Side-chain substitutions in a nanobody against a Bacteroidota nucleotidyltransferase domain protein

Target sequence: MKEVDPYFQNGLEDLIQLCQELAIEELYFFGSAIDGRFKPGQSDLDVLVKTALSDISHIVPLSVGLRKIYGTPVDVFHSAWPLHPELAAYLLHNKVKVYPPKVKLAETTAPAVE

Starting nanobody sequence: QVQLVESGGGLVQAGGSLRLSCAASGATFSNYIITWFRQAPGKEREFVAAVNWSNGQTTYLPSVKGRFTISRDNAKNTVYLQMSSLKPEDTAVYYCGGGRIRSNGGWREADYWGQGTQVTVSS

This is the structural model for those sequences.
């Protein structure tokens, strides 16, 4: 089962704000952050980002901002960059979208309150 | 492994200019993104500017865009941060760091690389 490790839940509002400020279109977690193997203090946060421009204007501030939010090293991969073929194949089925967030409106009328 | 040394800091009046240097020793910046950070007393380290050594793409903290310019000199293996229209809030220790774009396609922020260089802007 692929789901975001509970460690990352307490930073979600800050993550959303960061992505809005940087004009991120989509942000995905992958690797140990989603497969039950995340170990605080040992594991890194792996993210795949999609933006309108495939340049460094978003990569550096995104990495810095996420490290500030979660206190873990962050590896950033851009969807438009050439990726190692094995990683590209892995990412077809092994990532979780965290931005924009998926809100289950039937359960709550004000998800930001929580 | 790249070792980076910052220099060029000092005391300057508001509205003034300084140029910081970040020199590599023992290595080249090939496939690196070189980043300037700053840290004021009691504050967390803040991103300032970065350059992709290979293709020259740059990015800036919005509050310094238009006042600061990051550039590179390939012959000297050095990155510069030209700071103009300086303000008291630019006062900080400035650090440069480098992160390699890795073979799997990922990039990671580097930890800061030394003692930094102090910039002090008087009002």
């Amino acid at each position: 089962m692929k789901e975001v490790d509970p460690y990352f839940q307490n930073g979600l509002e800050d993550l959303i704000q960061l992505c809005q400020e940087l004009a991120i279109e989509e942000l995905y977690f992958f690797g140990s952050a989603i497969d039950g193997r995340f170990k605080p203090g040992q594991s890194d946060l792996d993210v795949l980002v999609k933006t309108a421009l495939s340049d460094i204007s978003h990569i550096v501030p995104l990495s810095v901002g996420l490290r500030k939010i979660y206190g873990t090293p962050v590896d950033v991969f851009h969807s438009a960059w050439p990726l190692h073929p094995e990683l590209a194949a892995y990412l077809l089925h092994n990532k979780v979208k965290v931005y924009p967030p998926k809100v289950k409106l039937a359960e709550t009328t004000a998800p930001a309150v929580e | 492994q790249v070792q980076l040394v910052e220099s060029g800091g000092g005391l300057v009046q508001a509205g003034g200019s300084l140029r910081l240097s970040c020199a590599a020793s023992g290595a080249t910046f090939s496939n690196y993104i070189i980043t300037w950070f700053r840290q004021a007393p009691g504050k967390e380290r803040e991103f300032v500017a970065a350059v992709n050594w290979s293709n020259g793409q740059t990015t800036y903290l919005p509050s310094v865009k238009g006042r600061f310019t990051i550039s590179r000199d390939n012959a000297k293996n050095t990155v510069y941060l030209q700071m103009s229209s300086l303000k008291p809030e630019d006062t900080a220790v400035y650090y440069c760091g480098g992160g390699r774009i890795r073979s799997n396609g990922g990039w990671r922020e580097a930890d800061y690389w030394g003692q930094g260089t102090q910039v002090t802007v008087s009002s």

The target is a nucleotidyltransferase domain-containing protein from Bacteroidota, possibly just one domain of it. The site spans a helix carrying Val60, Ser63, Val64 and Arg67, the loop before it around Ile56, and a strand from Val74 to Phe77 with Asp44 nearby. The nanobody sets CDR1, CDR2 and framework residues against the helix and loop, while CDR3 reaches across helix and strand. Numbering is sequential along each chain and follows no antibody scheme. All structures and binding outcomes here are computed, not measured.

The first trial makes Thr35→Phe in the binder's CDR1, where the threonine only grazes the target's Val60. Predicted binding is essentially unchanged, and the starting design stays. The ring packs against Val60, but the binder's Ala50 and Glu109 lose their contacts with the helix, so one gain may simply offset the losses.

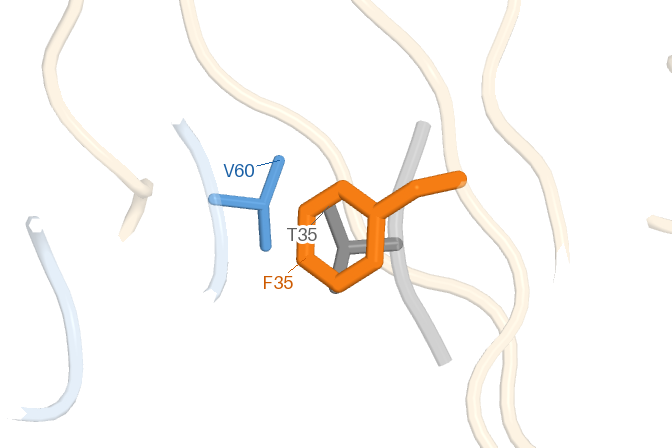
Thr35→Phe beside the target's Val60, with the old side chain gray, the new one orange and target residues blue. In every panel, a dashed line is a polar contact in that particular model; the discussion ignores those that don't recur across predictions.

Next comes Thr59→Asp in CDR2. The threonine lies against the target's Ile56 and Ser57 and hydrogen bonds to the Ser57 backbone. The substitution is predicted to boost binding greatly, and this becomes the best design so far. Asp59 still touches Ser57 but now bonds to the backbone of the target's His58, just ahead of the helix. A carboxylate suits the exposed backbone NH groups near a helix's start, which may explain the gain. The binder's Trp107 also reaches the target's Trp81, while its Ala50, Asn52 and Gln57 each shed a contact.

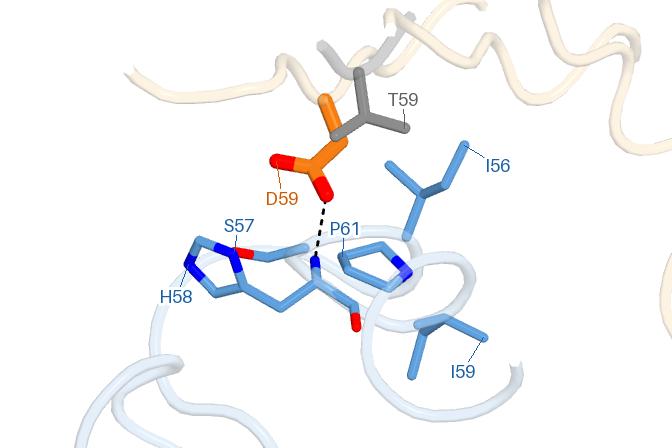
Thr59→Asp with the target's Ile56, Ser57, His58, Ile59 and Pro61.

The third trial pairs Arg102→Ala with Trp107→Tyr in CDR3. Arg102 forms a salt bridge with the target's Asp75. Trp107 rests on the target's Ile59, Val60, Ser63, Val76 and Trp81, and pairs backbone to backbone with Val76. The variant outperforms the best design so far in silico, and both substitutions carry forward. Ala102 makes no lasting contact. Tyr107 keeps the helix contacts and backbone bond, though not the packing on Val76 and Trp81, and the binder's Asn52 and Gln57 regain their lost contacts. The smaller ring may seat more easily, but neither change can be credited alone.

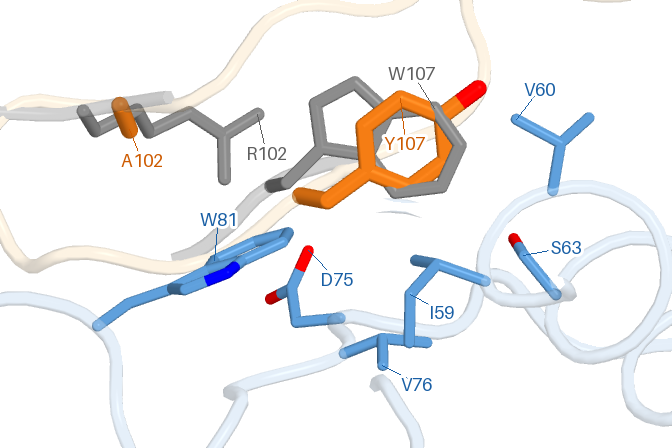
Trp107→Tyr and Arg102→Ala with the target's Ile59, Val60, Ser63, Asp75, Val76 and Trp81.

Val51→Ala in CDR2 is then combined with Arg108→Gln in CDR3. Val51 brushes the target's Ile56, and Arg108 forms salt bridges with the target's Asp44 and Asp75. This variant is expected to be a much weaker binder and is dropped. Ala51 remains marginal to the interface, while Gln108 manages only a hydrogen bond to Asp75. Losing the positive charge is a plausible cause, though the alanine could also disturb the nanobody's own packing.

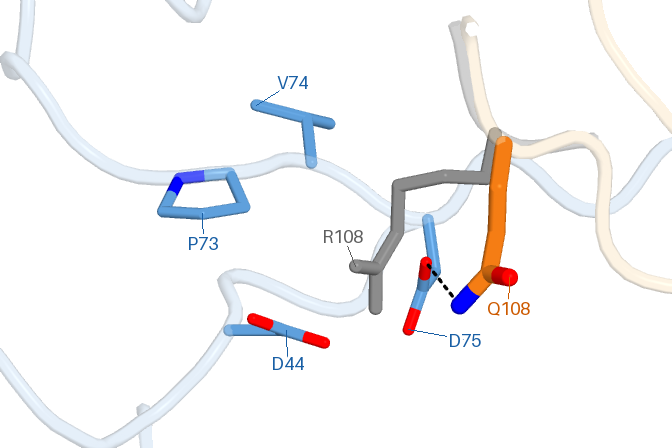
Arg108→Gln with the target's Asp44, Pro73, Val74 and Asp75.

The fifth trial makes Arg108→Val alone, replacing that same partner of the two target aspartates. By the model, it is less likely to bind, so the arginine stays. Valine scarcely reaches Asp75 and forms neither salt bridge, which suggests that this acidic patch wants a long, positive side chain.

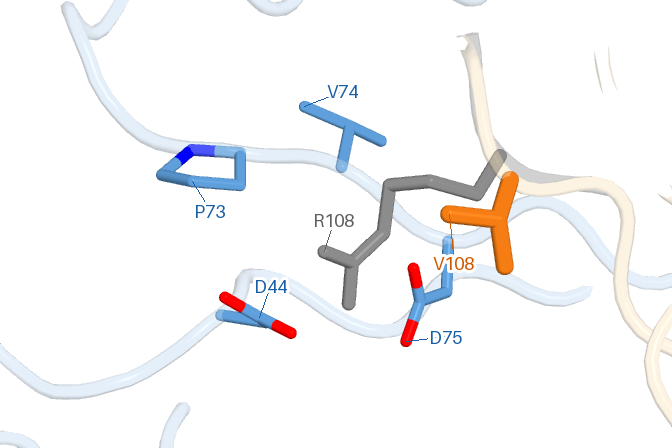
Arg108→Val with the target's Asp44, Pro73, Val74 and Asp75.

Gly106→Ser changes a CDR3 residue in light contact with the target's Val76 and Phe77. It is predicted to diminish binding and is not kept. The serine packs against the target's Asp75 and Phe77, so added contact does not explain the result. Glycine may allow a close approach or a backbone shape that a side chain hinders.

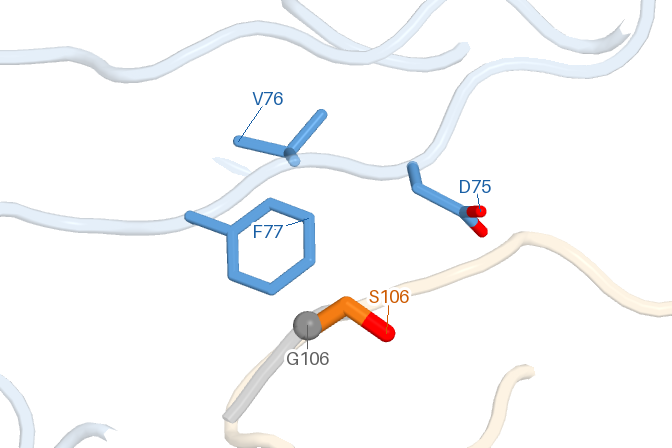
Gly106→Ser with the target's Asp75, Val76 and Phe77.

The seventh trial brings two CDR3 substitutions, Gly105→Phe and Asp111→Gln. Gly105 skims the target's Val76, Phe77, Trp81, Pro82 and Leu83, while Asp111 forms a salt bridge with the target's Arg67. The pair underperforms badly in silico and is discarded. The model finds no reliable pose, so there are no new contacts to read. Crowding by the ring, loss of the charge pair, or both could be responsible.

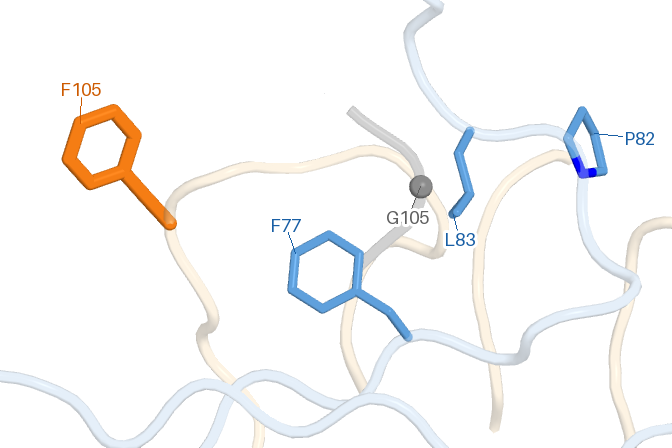
Gly105→Phe, laid onto the earlier design's pose, with the target's Phe77, Pro82 and Leu83.

In CDR2, Asn52→Ser shortens a side chain that lies against the target's Ile56. The variant is predicted to bind more tightly and becomes the best design so far. Ser52 also packs on Ile56, so the contacts offer no clear explanation. Perhaps a small hydroxyl is easier than an amide to accommodate beside that hydrophobic residue.

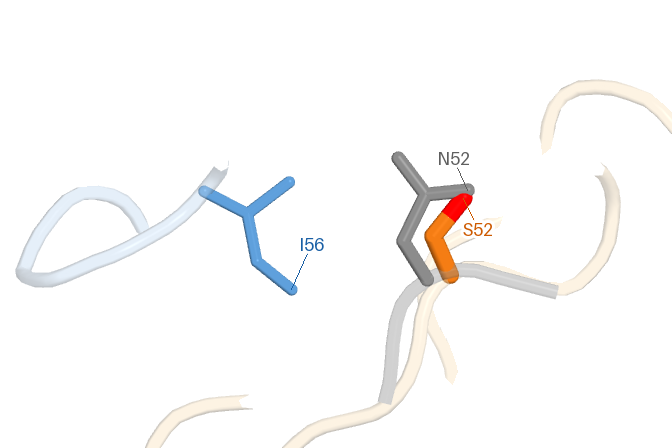
Asn52→Ser beside the target's Ile56.

Asn104→Arg follows, in CDR3. At this stage the asparagine packs on the target's Phe77 and makes a backbone-to-backbone hydrogen bond with the target's His84. The model rates the variant far less likely to bind, and Asn104 is retained. No convincing complex emerges. Arginine has the same backbone bonding groups, so its length, charge or effect on the loop's shape is the likelier trouble.

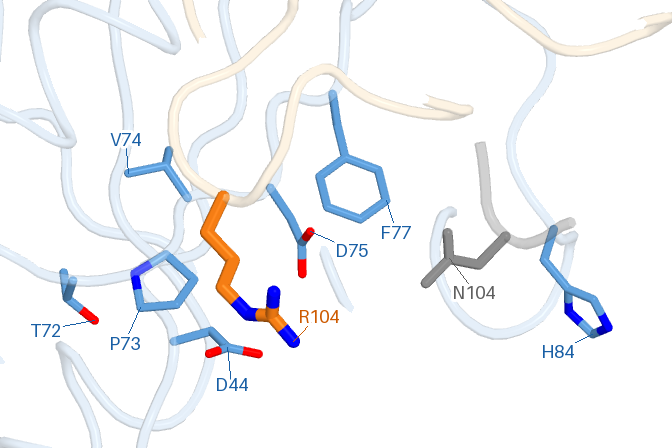
Asn104→Arg, laid onto the earlier design's pose, with the target's Asp44, Thr72, Pro73, Val74, Asp75, Phe77 and His84.

The tenth trial repeats Gly106→Ser, now with Ser52 in place and the glycine still grazing the target's Val76 and Phe77. It is expected to be a weaker binder here too, and is set aside. Serine again meets the target's Asp75 and Phe77, and the binder's Asn104 loses its backbone bond to His84. Even a small side chain seems to shift the loop.

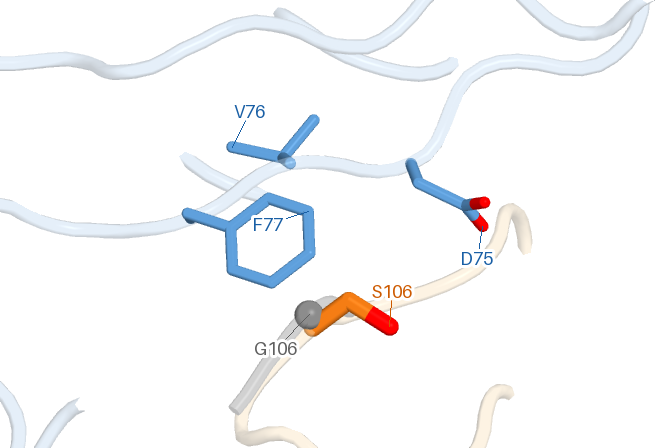
Gly106→Ser with the target's Asp75, Val76 and Phe77.

Arg108→Asn and Glu109→Arg then enter CDR3 together. Arg108 bridges the target's Asp44 and Asp75, and Glu109 sits loosely by the target's Ser63, Val64 and Arg67. The combination is predicted to bind far more weakly and is rejected. Its placement on the target is uncertain. Asparagine cannot form the salt bridges, and the new arginine would bring a like charge near Arg67, but the two effects cannot be separated.

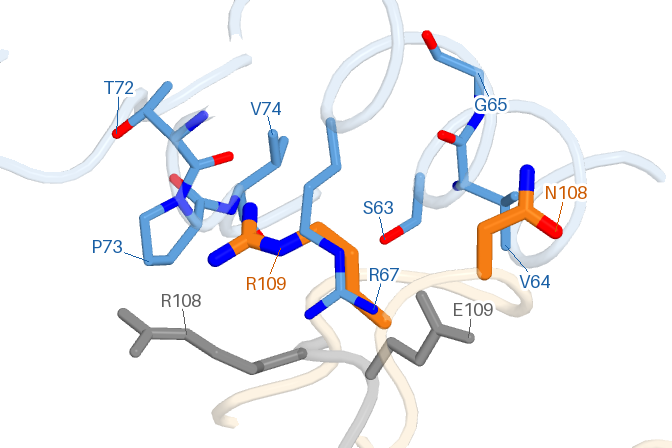
Arg108→Asn and Glu109→Arg, laid onto the earlier design's pose, with the target's Ser63, Val64, Gly65, Arg67, Thr72, Pro73 and Val74.

Gly106→Ile puts a branched hydrocarbon where the glycine lightly meets the target's Val76 and Phe77. It is predicted to diminish binding sharply, and the glycine stays. Isoleucine packs on the target's Asp75 and Phe77, but the binder's Asn104 loses both Phe77 and His84, and its Asp111 loses the salt bridge to Arg67. The extra bulk probably displaces more of CDR3 than serine does.

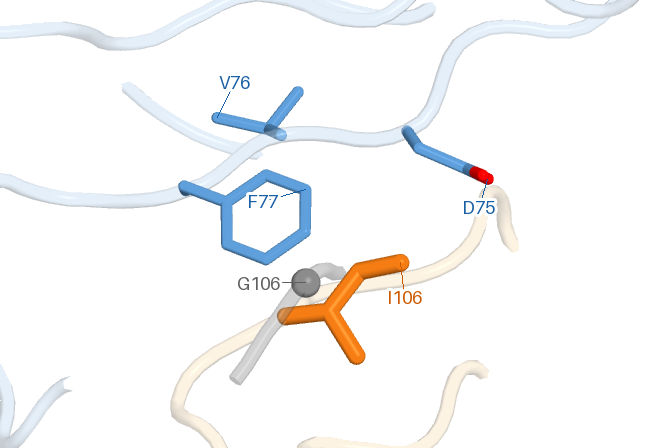
Gly106→Ile with the target's Asp75, Val76 and Phe77.

The thirteenth trial makes Gln57→Tyr in CDR2. The glutamine rests on the target's Asp55 and Ile56 and now hydrogen bonds to the Ile56 backbone. In silico the variant underperforms by a wide margin and goes no further. Tyrosine keeps the packing but not the hydrogen bond, and the bond between the binder's Asn104 and the target's His84 also disappears. A flexible amide can probably reach that backbone in a way the rigid ring cannot.

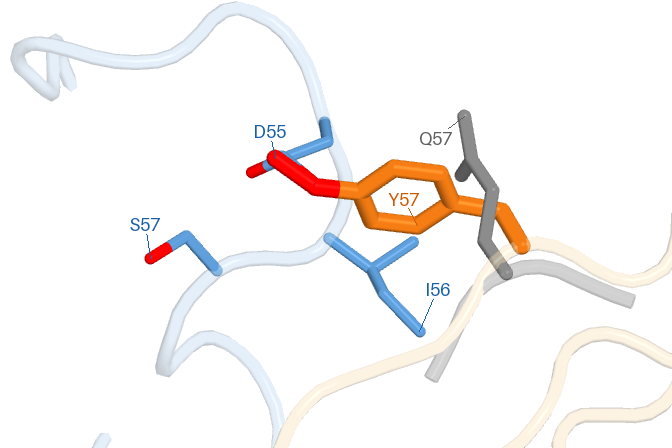
Gln57→Tyr with the target's Asp55, Ile56 and Ser57.

Gly106→Pro returns to the CDR3 glycine that skirts the target's Val76 and Phe77. This variant is much less likely to bind, by the model, and is not adopted. It yields no dependable pose. Proline restricts the backbone and removes its NH, so all three replacements fit the idea that the loop needs glycine's small size or freedom here.

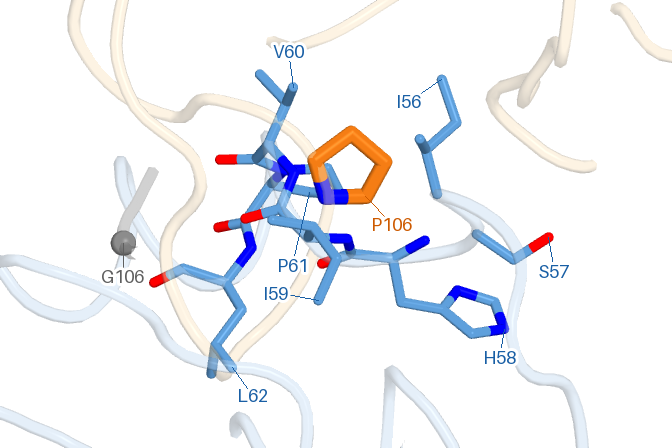
Gly106→Pro, laid onto the earlier design's pose, with the target's Ile56 through Leu62.

Thr58→Asn alters a CDR2 residue in only glancing contact with the target's Ile56 and Ser57. Predicted binding is about the same, and the best design so far stands. Asparagine touches those residues just as faintly, so this position probably contributes little to the interface.

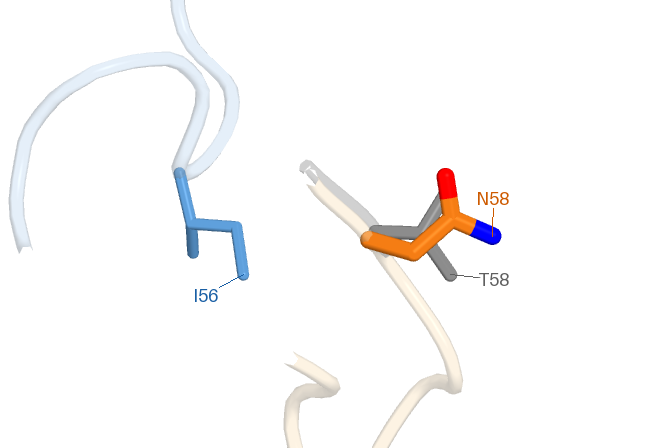
Thr58→Asn near the target's Ile56.

The sixteenth trial makes Thr35→Lys in CDR1, where the threonine by now packs against the target's Val60. The variant is expected to be a far weaker binder, and the threonine stays. Lysine also packs on Val60, and the binder's Glu109 picks up the target's Val64, but its Gln57 and Asn104 lose their hydrogen bonds to the target backbone. Since phenylalanine was tolerated earlier, burying a charge against the hydrophobic helix is a likelier cause than size.

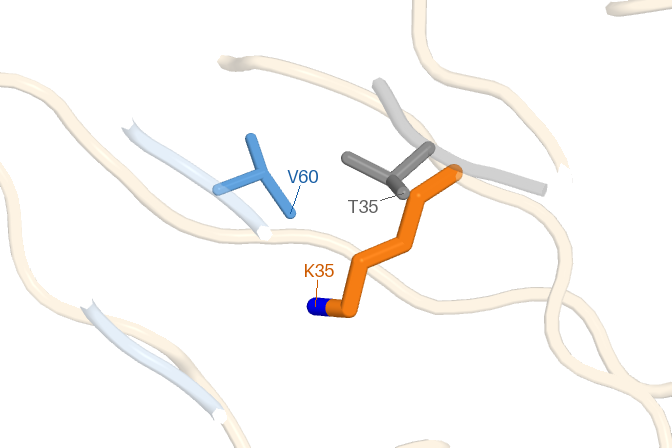
Thr35→Lys beside the target's Val60.

The best design overall carries Asn52→Ser, Thr59→Asp, Arg102→Ala and Trp107→Tyr. It is predicted to bind far more tightly than the starting nanobody, and its interface is modeled with confidence.

Final nanobody sequence: QVQLVESGGGLVQAGGSLRLSCAASGATFSNYIITWFRQAPGKEREFVAAVSWSNGQTDYLPSVKGRFTISRDNAKNTVYLQMSSLKPEDTAVYYCGGGRIASNGGYREADYWGQGTQVTVSS

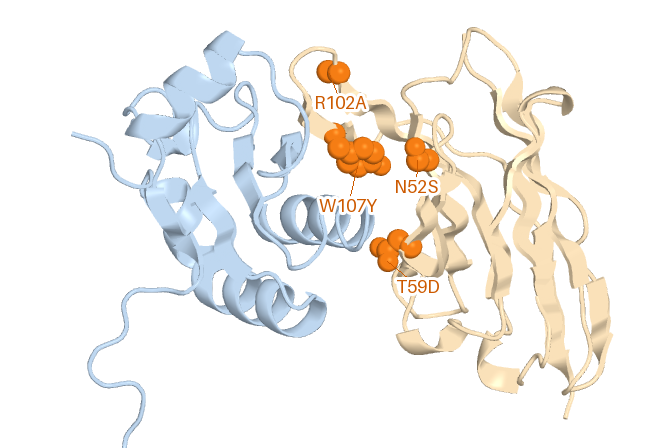
The whole final complex, with the target pale blue, the binder pale orange and side chains that differ from the start as orange spheres.

The predictions favor a binder that covers the target's hydrophobic helix face with uncharged side chains, here Thr35, Phe37, Phe47 and Tyr107 over the target's Ile59, Val60, Pro61 and Val64. In CDR2 they favor a small serine at 52 against the target's Ile56, with Gln57 and Asp59 bonding to the target backbone at Ile56 and His58. The aspartate gives the largest predicted gain.

In CDR3, the favored arrangement has Tyr107 and Asn104 making backbone bonds to the target's Val76 and His84, glycine at 106, and Arg108 reaching the target's Asp44 and Asp75. The binder's Asp111 and framework Glu44 pair with the target's Arg67 and Lys68, though neither is tested alone. The predictions argue against lysine at binder position 35, tyrosine at 57, arginine at 104, a side chain at 106, and losing the positive charge at 108.